# A minibinder against a lysozyme inhibitor LprI family protein

The target, a lysozyme inhibitor LprI family protein from Pseudomonadota: MYIPCQRISWMLGTAMSMALPSAQAATACEDKAQNQAQLTACAAADLKQANARLNQLYREMQTRLSGDQRTVKLLVDAQKKWLGFRDAECALQTVRTTGGSIQSMNVASCLAALTQSRAKDFENLLGCSLAAGEQERASCAIPREASR

The starting design, an 88-residue minibinder: MKENVEFAKELIETTNSPDIIFNAALEVARELFHKEELKDIAAPFEKILKKLVEKLKKTKDEEEIEKLKEKFIKVIDIMYEIYKEEEK

The two are predicted to dock like this:
């Protein structure tokens, strides 16, 4: 009996979070900002922090995959395609402010949000082996820890 | 103003999107040279940036993409040096 990969297909999510709002949720930095220069600094800092976190998780996944070059290739390919998606999506989401003085800030905020969401995906991949029994851990794409 | 220049360079380093890179550099040119008497300085840089982005849109080789991004960064640095001299 084959069980298809569609076991979790019918979340009745009428509110699809695939459409990011044009105004992203304010960070703590943005809530305290008093002018445009401070908002731009927030966007820059948020993006830098999100990139650093994602890169940390990406390196951890590569470390756990030491000696598993097939799975490393899948990870690398998925991440390259995700980066292309991130950039294209943020160009789309900010299209109405193209040519304006806040365009790069809006793009940076969008990039930060998508990068944070990707980091959560990586956290879930890394955490799979911590939550499961022995049989279920064998099905995790990313093993618990590198042997050495 | 220095913060805006550094922000643009950091954004360009994090992406390969020609549109994001071009807009970041163009914003710098317009911020540095927004005064009426400086518009003649800005126009050549905007033309250079347009040529660079046309090349970037046609390039798929990762090494050449990085070289083109470095050229965007260098143009930004040159614009900032000129801006600092014009403020004297």
């Amino acid at each position: 009996m084959y069980i298809p990969c569609q076991r979790i297909s019918w979340m009745l999510g009428t509110a699809m979070s695939m459409a990011l709002p044009s105004a992203q949720a304010a960070t703590a930095c943005e809530d305290k900002a008093q002018n445009q220069a401070q908002l731009t600094a927030c966007a820059a800092a948020d993006l830098k922090q999100a990139n650093a976190r994602l890169n940390q998780l990406y390196r951890e996944m590569q470390t756990r995959l030491s000696g598993d070059q097939r799975t490393v290739k899948l990870l690398v390919d998925a991440q390259k395609k995700w980066l292309g998606f991130r950039d294209a999506e943020c160009a789309l989401q900010t299209v109405r402010t193209t040519g304006g003085s806040i365009q790069s800030m809006n793009v940076a905020s969008c990039l930060a949000a998508l990068t944070q969401s990707r980091a959560k995906d990586f956290e879930n991949l890394l955490g799979c082996s911590l939550a499961a029994g022995e049989q279920e851990r064998a099905s995790c794409a990313i093993p618990r820890e590198a042997s050495r | 103003m220095k913060e805006n220049v550094e922000f643009a360079k950091e954004l360009i380093e994090t992406t390969n999107s020609p549109d994001i890179i071009f807009n970041a550099a163009l914003e710098v040119a317009r911020e540095l040279f927004h005064k009426e008497e400086l518009k003649d300085i800005a126009a050549p840089f905007e033309k250079i940036l347009k040529k660079l982005v046309e090349k970037l849109k046609k390039t798929k080789d990762e090494e050449e993409i990085e070289k083109l991004k470095e050229k965007f960064i260098k143009v930004i640095d040159i614009m900032y040096e000129i801006y600092k001299e014009e403020e004297k």

The site consisted of several target helices and a loop around target Gly100. In the binder's first helix, Phe7 lay against target Thr40, Ala44, Ser104, Met105 and Ala108, Leu11 touched target Ser104, and the backbone of Thr14 hydrogen-bonded to target Arg86. The following binder loop, residues 15 to 17, gathered around target Asp87. The second helix presented Ile20, Asn23 and Glu27 to target Val107, Gln103 and Ser104, respectively, and Glu62 in the fourth helix paired with target Lys80.

All structures and effects on binding described here are computational predictions, not measurements.

## The helical faces and the loop between them

Trial 1 changed binder leucine 11 to glutamate and glutamate 62 to tryptophan, and computed binding went down sharply. Leu11 had rested on target Ser104, and Glu62 had formed a salt bridge with target Lys80. The variant could not be placed reliably on the target. Burying a charge and removing an ion pair were both plausible costs.

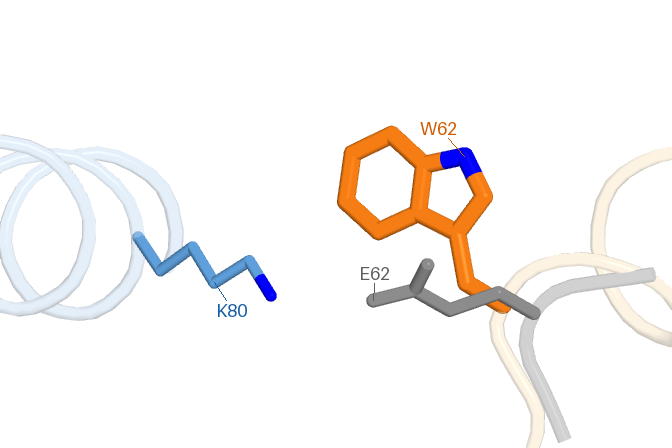
Binder glutamate 62 to tryptophan beside target Lys80, with the old side chain in gray, the new one in orange and the target in blue. Here and below, any dashes link polar atoms that lie close in one sampled model; the description keeps to bonds found in a majority of the models.

Trial 2, again on the starting design, changed glutamate 10 to arginine, isoleucine 20 to leucine and glutamate 27 to glycine. It was predicted to be very harmful. Glu10 had only grazed target Lys48, but Ile20 had sat against target Val107, and Glu27 had hydrogen-bonded to the backbone and side chain of target Ser104. No dependable binding arrangement emerged, perhaps because glycine has no side chain to make those bonds.

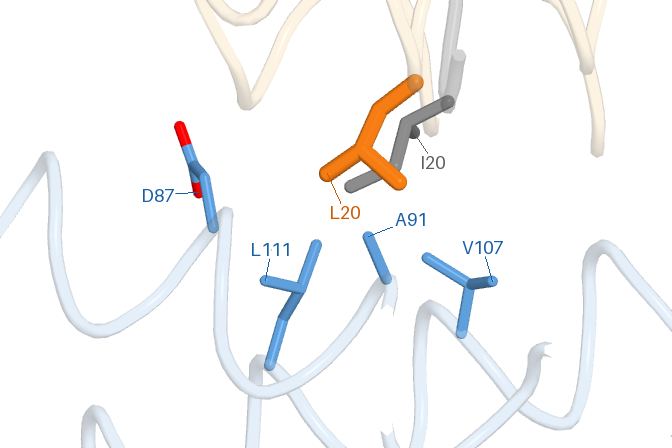
Isoleucine 20 to leucine among target Asp87, Ala91, Val107 and Leu111.

In trial 3, phenylalanine 7 to tryptophan, isoleucine 20 to valine and glutamate 27 to serine were together strongly disfavored by the calculation. The new contacts were uncertain. The larger ring may have crowded target Thr40 and Ala44, while the shorter side chains may have fallen short of target Val107 and Ser104.

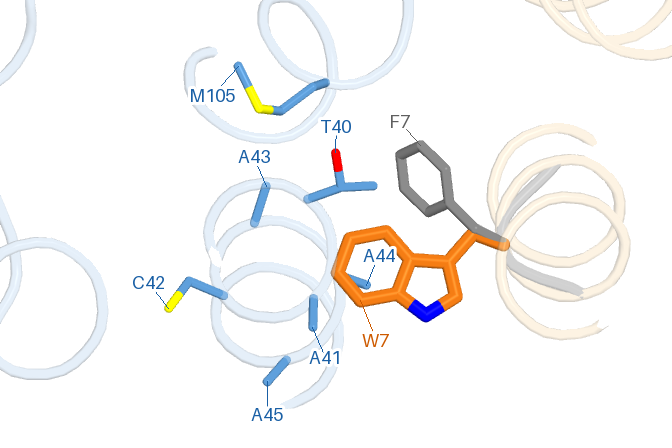
Phenylalanine 7 to tryptophan near target Thr40, Ala41, Ala44 and Met105.

Trial 4 combined threonine 14 to isoleucine, threonine 15 to asparagine and glutamate 27 to serine, and was computed to be highly unfavorable. It replaced side chains that had hydrogen-bonded to target Asp87 (Thr15) and target Ser104 (Glu27). With the binder's position unresolved, no single mutation could be blamed.

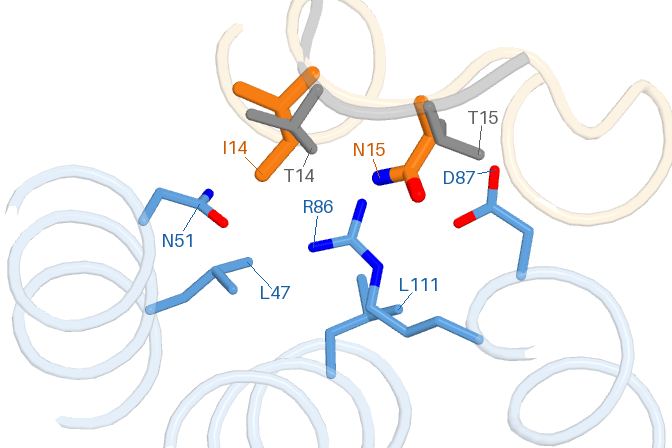
Threonine 14 to isoleucine and threonine 15 to asparagine near target Leu47, Asn51, Arg86 and Asp87.

Trial 5 changed asparagine 23 to aspartate and glutamate 27 to serine. Computed binding went down. These second-helix positions had met target Gln103 and Ser104, and the variant had no well-defined placement. Serine can form hydrogen bonds, but it probably lacked the reach needed here.

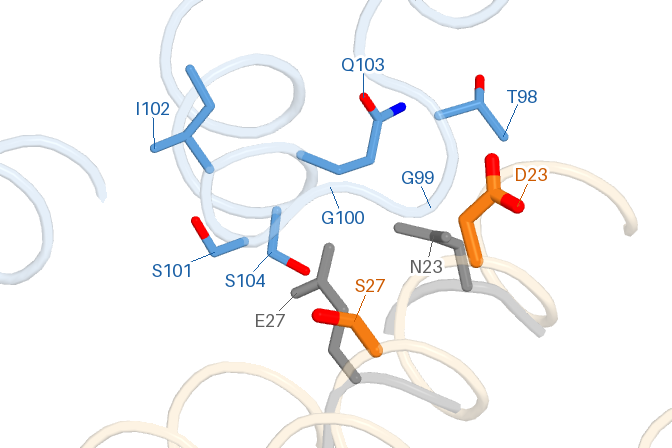
Asparagine 23 to aspartate and glutamate 27 to serine beside target Thr98 through Ser104.

Trial 6, threonine 15 to lysine with glutamate 27 to tyrosine, was predicted to be very harmful. Lysine could in principle have replaced the hydrogen bond to target Asp87 with a salt bridge, but no credible complex was found. The long lysine, or the ring beside target Ser104, may have been hard to accommodate.

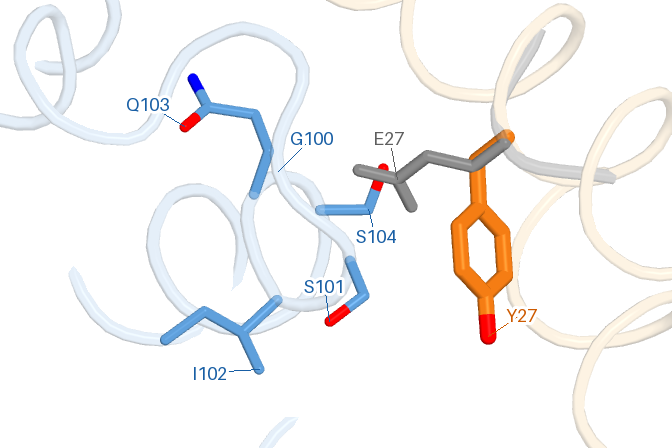
Glutamate 27 to tyrosine beside target Gly100 through Ser104.

Trial 7 changed phenylalanine 7 to valine and leucine 11 to tyrosine, and computed binding fell steeply. Both original side chains had touched target Ser104. The mutations effectively moved an aromatic ring one turn along the first helix, possibly into too small a space, although the model was too uncertain to show this.

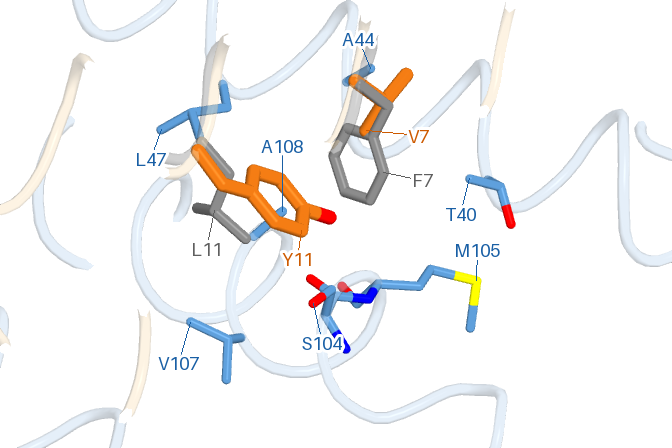
Phenylalanine 7 to valine and leucine 11 to tyrosine facing target Thr40, Ala44, Ser104 and Ala108.

Trial 8 introduced leucine 11 to alanine, asparagine 23 to leucine and glutamate 27 to asparagine. The calculation strongly disfavored the set. Shortening residues 11 and 27 may have withdrawn both packing and hydrogen bonding from target Ser104, but the new contacts could not be assigned. The starting design remained the best design so far.

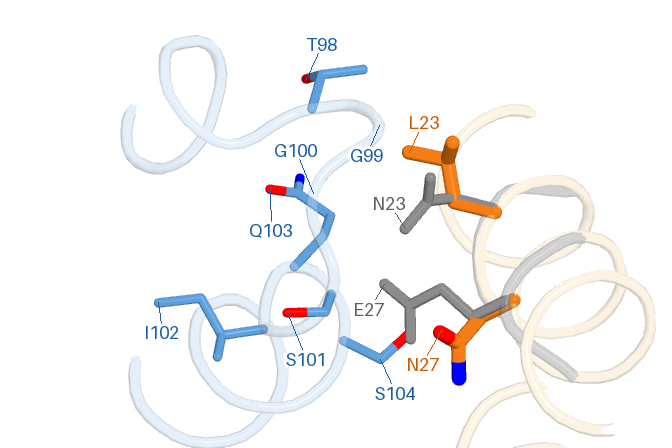
Asparagine 23 to leucine and glutamate 27 to asparagine beside target Thr98 through Ser104.

## The start of the first helix and position 27

Trial 9 changed phenylalanine 7 to alanine, glutamate 10 to isoleucine and glutamate 27 to glutamine. Computed binding went up sharply, and all three were carried forward. Ala7 gave up the ring's broad contacts and only brushed target Thr40 and Ala44. Ile10 settled against target Ala44 and Lys48, and Gln27 retained a hydrogen bond to target Ser104. Binder Glu3 newly reached target Ala37 and Ala41, and binder Asn4 also met target Ala37. Removing the ring may have let the first helix lie closer to this alanine-rich surface, with isoleucine supplying nonpolar contact, but no mutation was tested alone.

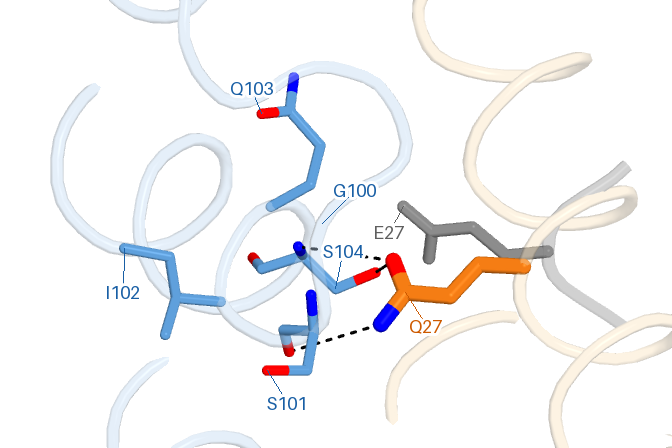
Glutamate 27 to glutamine beside target Gly100 through Ser104.

In trial 10, glutamate 3 to arginine, alanine 7 to isoleucine and glutamine 27 to methionine were computed to be highly unfavorable. Ile7 made fuller contact with target Thr40, Ala41 and Ala44, yet binder residues 3 and 4 both lost target Ala37. Met27 lost the hydrogen bond to target Ser104 and merely skimmed target Gly99. Extra packing at position 7 apparently did not repay these losses.

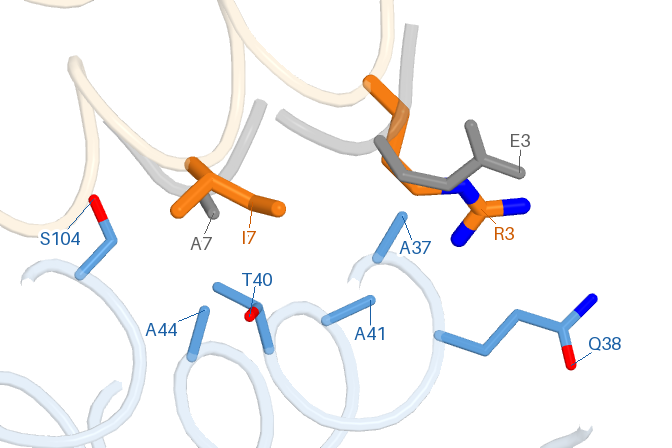
Glutamate 3 to arginine and alanine 7 to isoleucine facing target Ala37, Thr40, Ala41 and Ala44.

Trial 11 changed isoleucine 10 to glutamate, glutamine 27 to glutamate and glutamate 62 to leucine, and was predicted to be very harmful. Glu10 kept target Lys48 but lost target Ala44, Leu62 found no steady partner, and binder Glu3 left target Ala37. Glu27 still hydrogen-bonded to target Ser104, and binder Thr14 gained a bond to target Asn51. Since Ala7 was retained, the result suggested that Ile10, Gln27 or both mattered, perhaps because carboxylates are costly to remove from water. The mutation at position 62 clouded that inference.

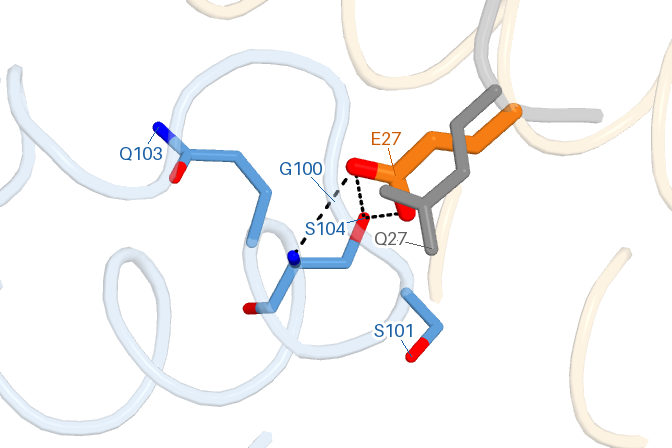
Glutamine 27 to glutamate near target Gly100, Ser101, Gln103 and Ser104.

## The end of the first helix and the adjoining loop

Trial 12 applied leucine 11 to isoleucine and threonine 15 to valine to the trial 9 design. The pair was predicted to be helpful and gave a new best design so far. Ile11 kept leucine's contacts with target Ser104, Val107 and Ala108. Val15, shaped like threonine but nonpolar, traded the hydrogen bond to target Asp87 for packing against that residue and target Leu111. New hydrogen bonds joined the binder's Ser17 backbone to target Asp87 and binder Thr14 to target Asn51, while binder Ile20 shifted from target Val107 to target Ala91. The loop backbone may thus have satisfied the aspartate, leaving position 15 free to be hydrophobic.

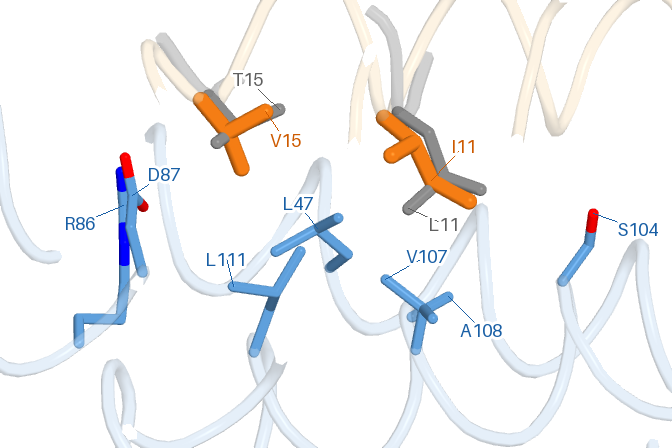
Leucine 11 to isoleucine and threonine 15 to valine among target Asp87, Ser104, Val107, Ala108 and Leu111.

Trial 13 changed valine 15 to arginine, asparagine 16 to arginine and glutamine 27 to lysine. Computed binding dropped greatly. In the best design so far, Val15 and the Asn16 backbone engaged target Asp87, while Gln27 lay on target Gly99 and bonded to the backbone of target Gly100. The variant had no trustworthy placement, suggesting that a nearby aspartate was not enough to accommodate these long, positive side chains.

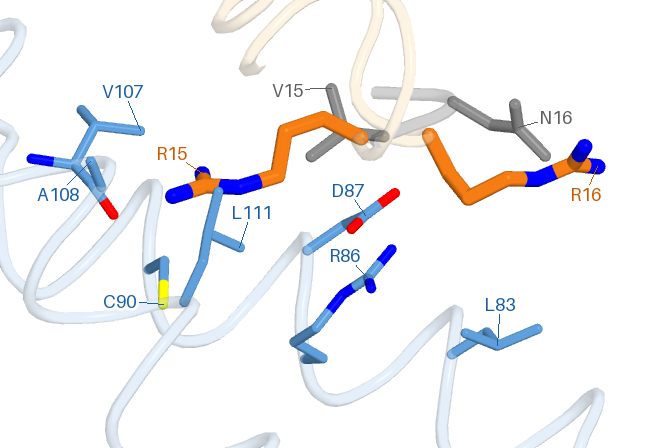
Valine 15 to arginine and asparagine 16 to arginine near target Arg86, Asp87, Cys90 and Leu111.

Trial 14 combined asparagine 4 to leucine, threonine 14 to isoleucine and lysine 57 to glutamate. It was favored by the calculation, and all three mutations were kept. Ile14 preserved the backbone bond to target Arg86 and the contact with target Leu47, and it packed against target Asn51 instead of hydrogen-bonding to it. Leu4 touched the target only lightly, and position 57, in the third helix, had no steady contact before or after.

Elsewhere, binder Glu3, Ala7 and Ile20 gained packing against target Gln38, Thr40 and Val107, respectively. Binder Ile10 lost target Leu47, Ile11 lost target Val107, and Gln27 lost its bond to target Gly100. Ile14 was a plausible but unproven contributor. Its presence here suggested that the drop in trial 4 arose from the other mutations or the different background.

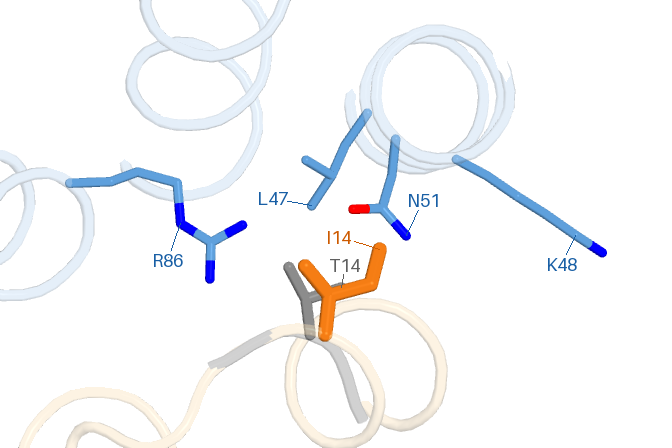
Threonine 14 to isoleucine among target Leu47, Lys48, Asn51 and Arg86.

Trial 15 changed alanine 7 to lysine, isoleucine 11 to leucine and isoleucine 14 to phenylalanine, and was computed to be highly unfavorable. The old side chains had covered target Thr40, Leu47, Asn51, Ser104 and Ala108, but the new ones could not be located with confidence. Because leucine had served at position 11 earlier, added bulk or charge at positions 7 and 14 seemed the likelier cause.

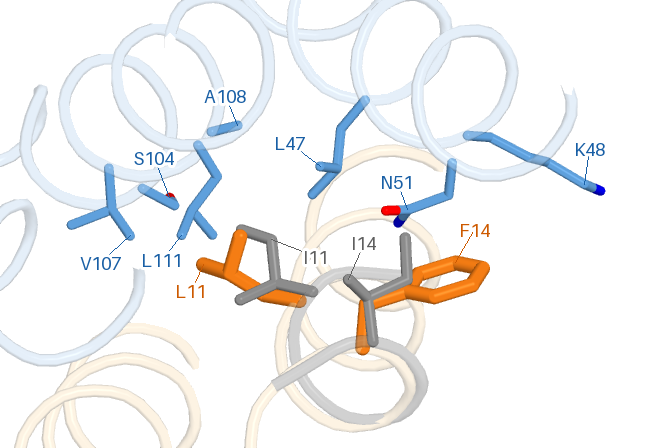
Isoleucine 11 to leucine and isoleucine 14 to phenylalanine facing target Leu47, Asn51, Ser104 and Ala108.

In trial 16, isoleucine 14 to leucine, valine 15 to alanine and aspartate 19 to glutamate lowered computed binding. Leu14 reproduced isoleucine's contacts, and residue 19 still scarcely reached target Ala91. Ala15, however, lost target Leu111 and only grazed target Arg86 and Asp87, while binder Ile20 lost target Ala91. Reduced packing around the loop was the simplest explanation.

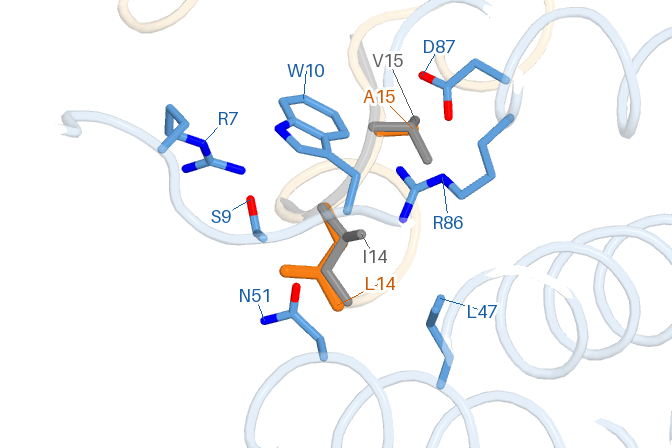
Isoleucine 14 to leucine and valine 15 to alanine near target Leu47, Asn51, Arg86 and Asp87.

## The whole interface

The best design overall came from trial 14, with computed binding far above that of the start. It carried Leu4, Ala7, Ile10, Ile11, Ile14, Val15, Gln27 and Glu57.

Its sequence: MKELVEAAKIIIEIVNSPDIIFNAALQVARELFHKEELKDIAAPFEKILKKLVEKLEKTKDEEEIEKLKEKFIKVIDIMYEIYKEEEK

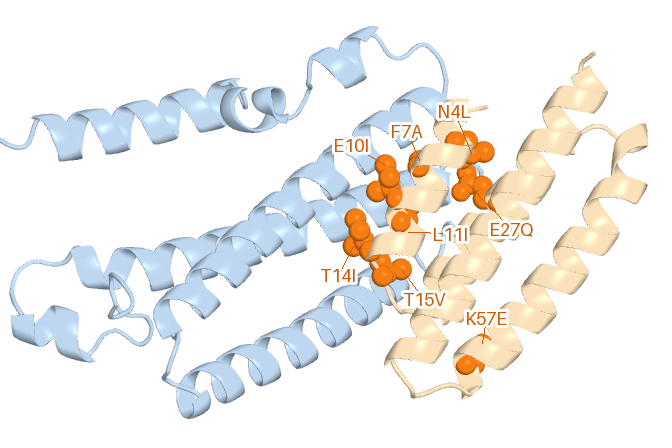
The final complex, with the target in pale blue, the binder in pale orange and side chains that differ from the start as orange spheres.

The predictions favor a first helix with a compact, aliphatic face: a small Ala7 against target Thr40, Ile10 on target Ala44 and Lys48, Ile11 on target Ser104 and Ala108, and Ile14 on target Leu47 and Asn51. Binder Glu3 extends this face to target Ala37, Gln38 and Ala41. In the loop, they favor a nonpolar Val15 reaching target Leu111, with the backbone of binder residues 16 and 17 hydrogen-bonding to target Asp87. Beyond it, the favored design keeps Ile20 against target Ala91 and Val107, a long, neutral, polar Gln27 bonding to target Ser101 and Ser104, and an acidic Glu62 paired with target Lys80.

The predictions disfavor designs with bulky residues at binder position 7, aromatic rings at 11 or 14, charge at 11, long positive side chains in the loop, or alanine at 15. Short, hydrophobic or positive replacements at 27 also fared poorly. All of these preferences were inferred from mutations made in combination.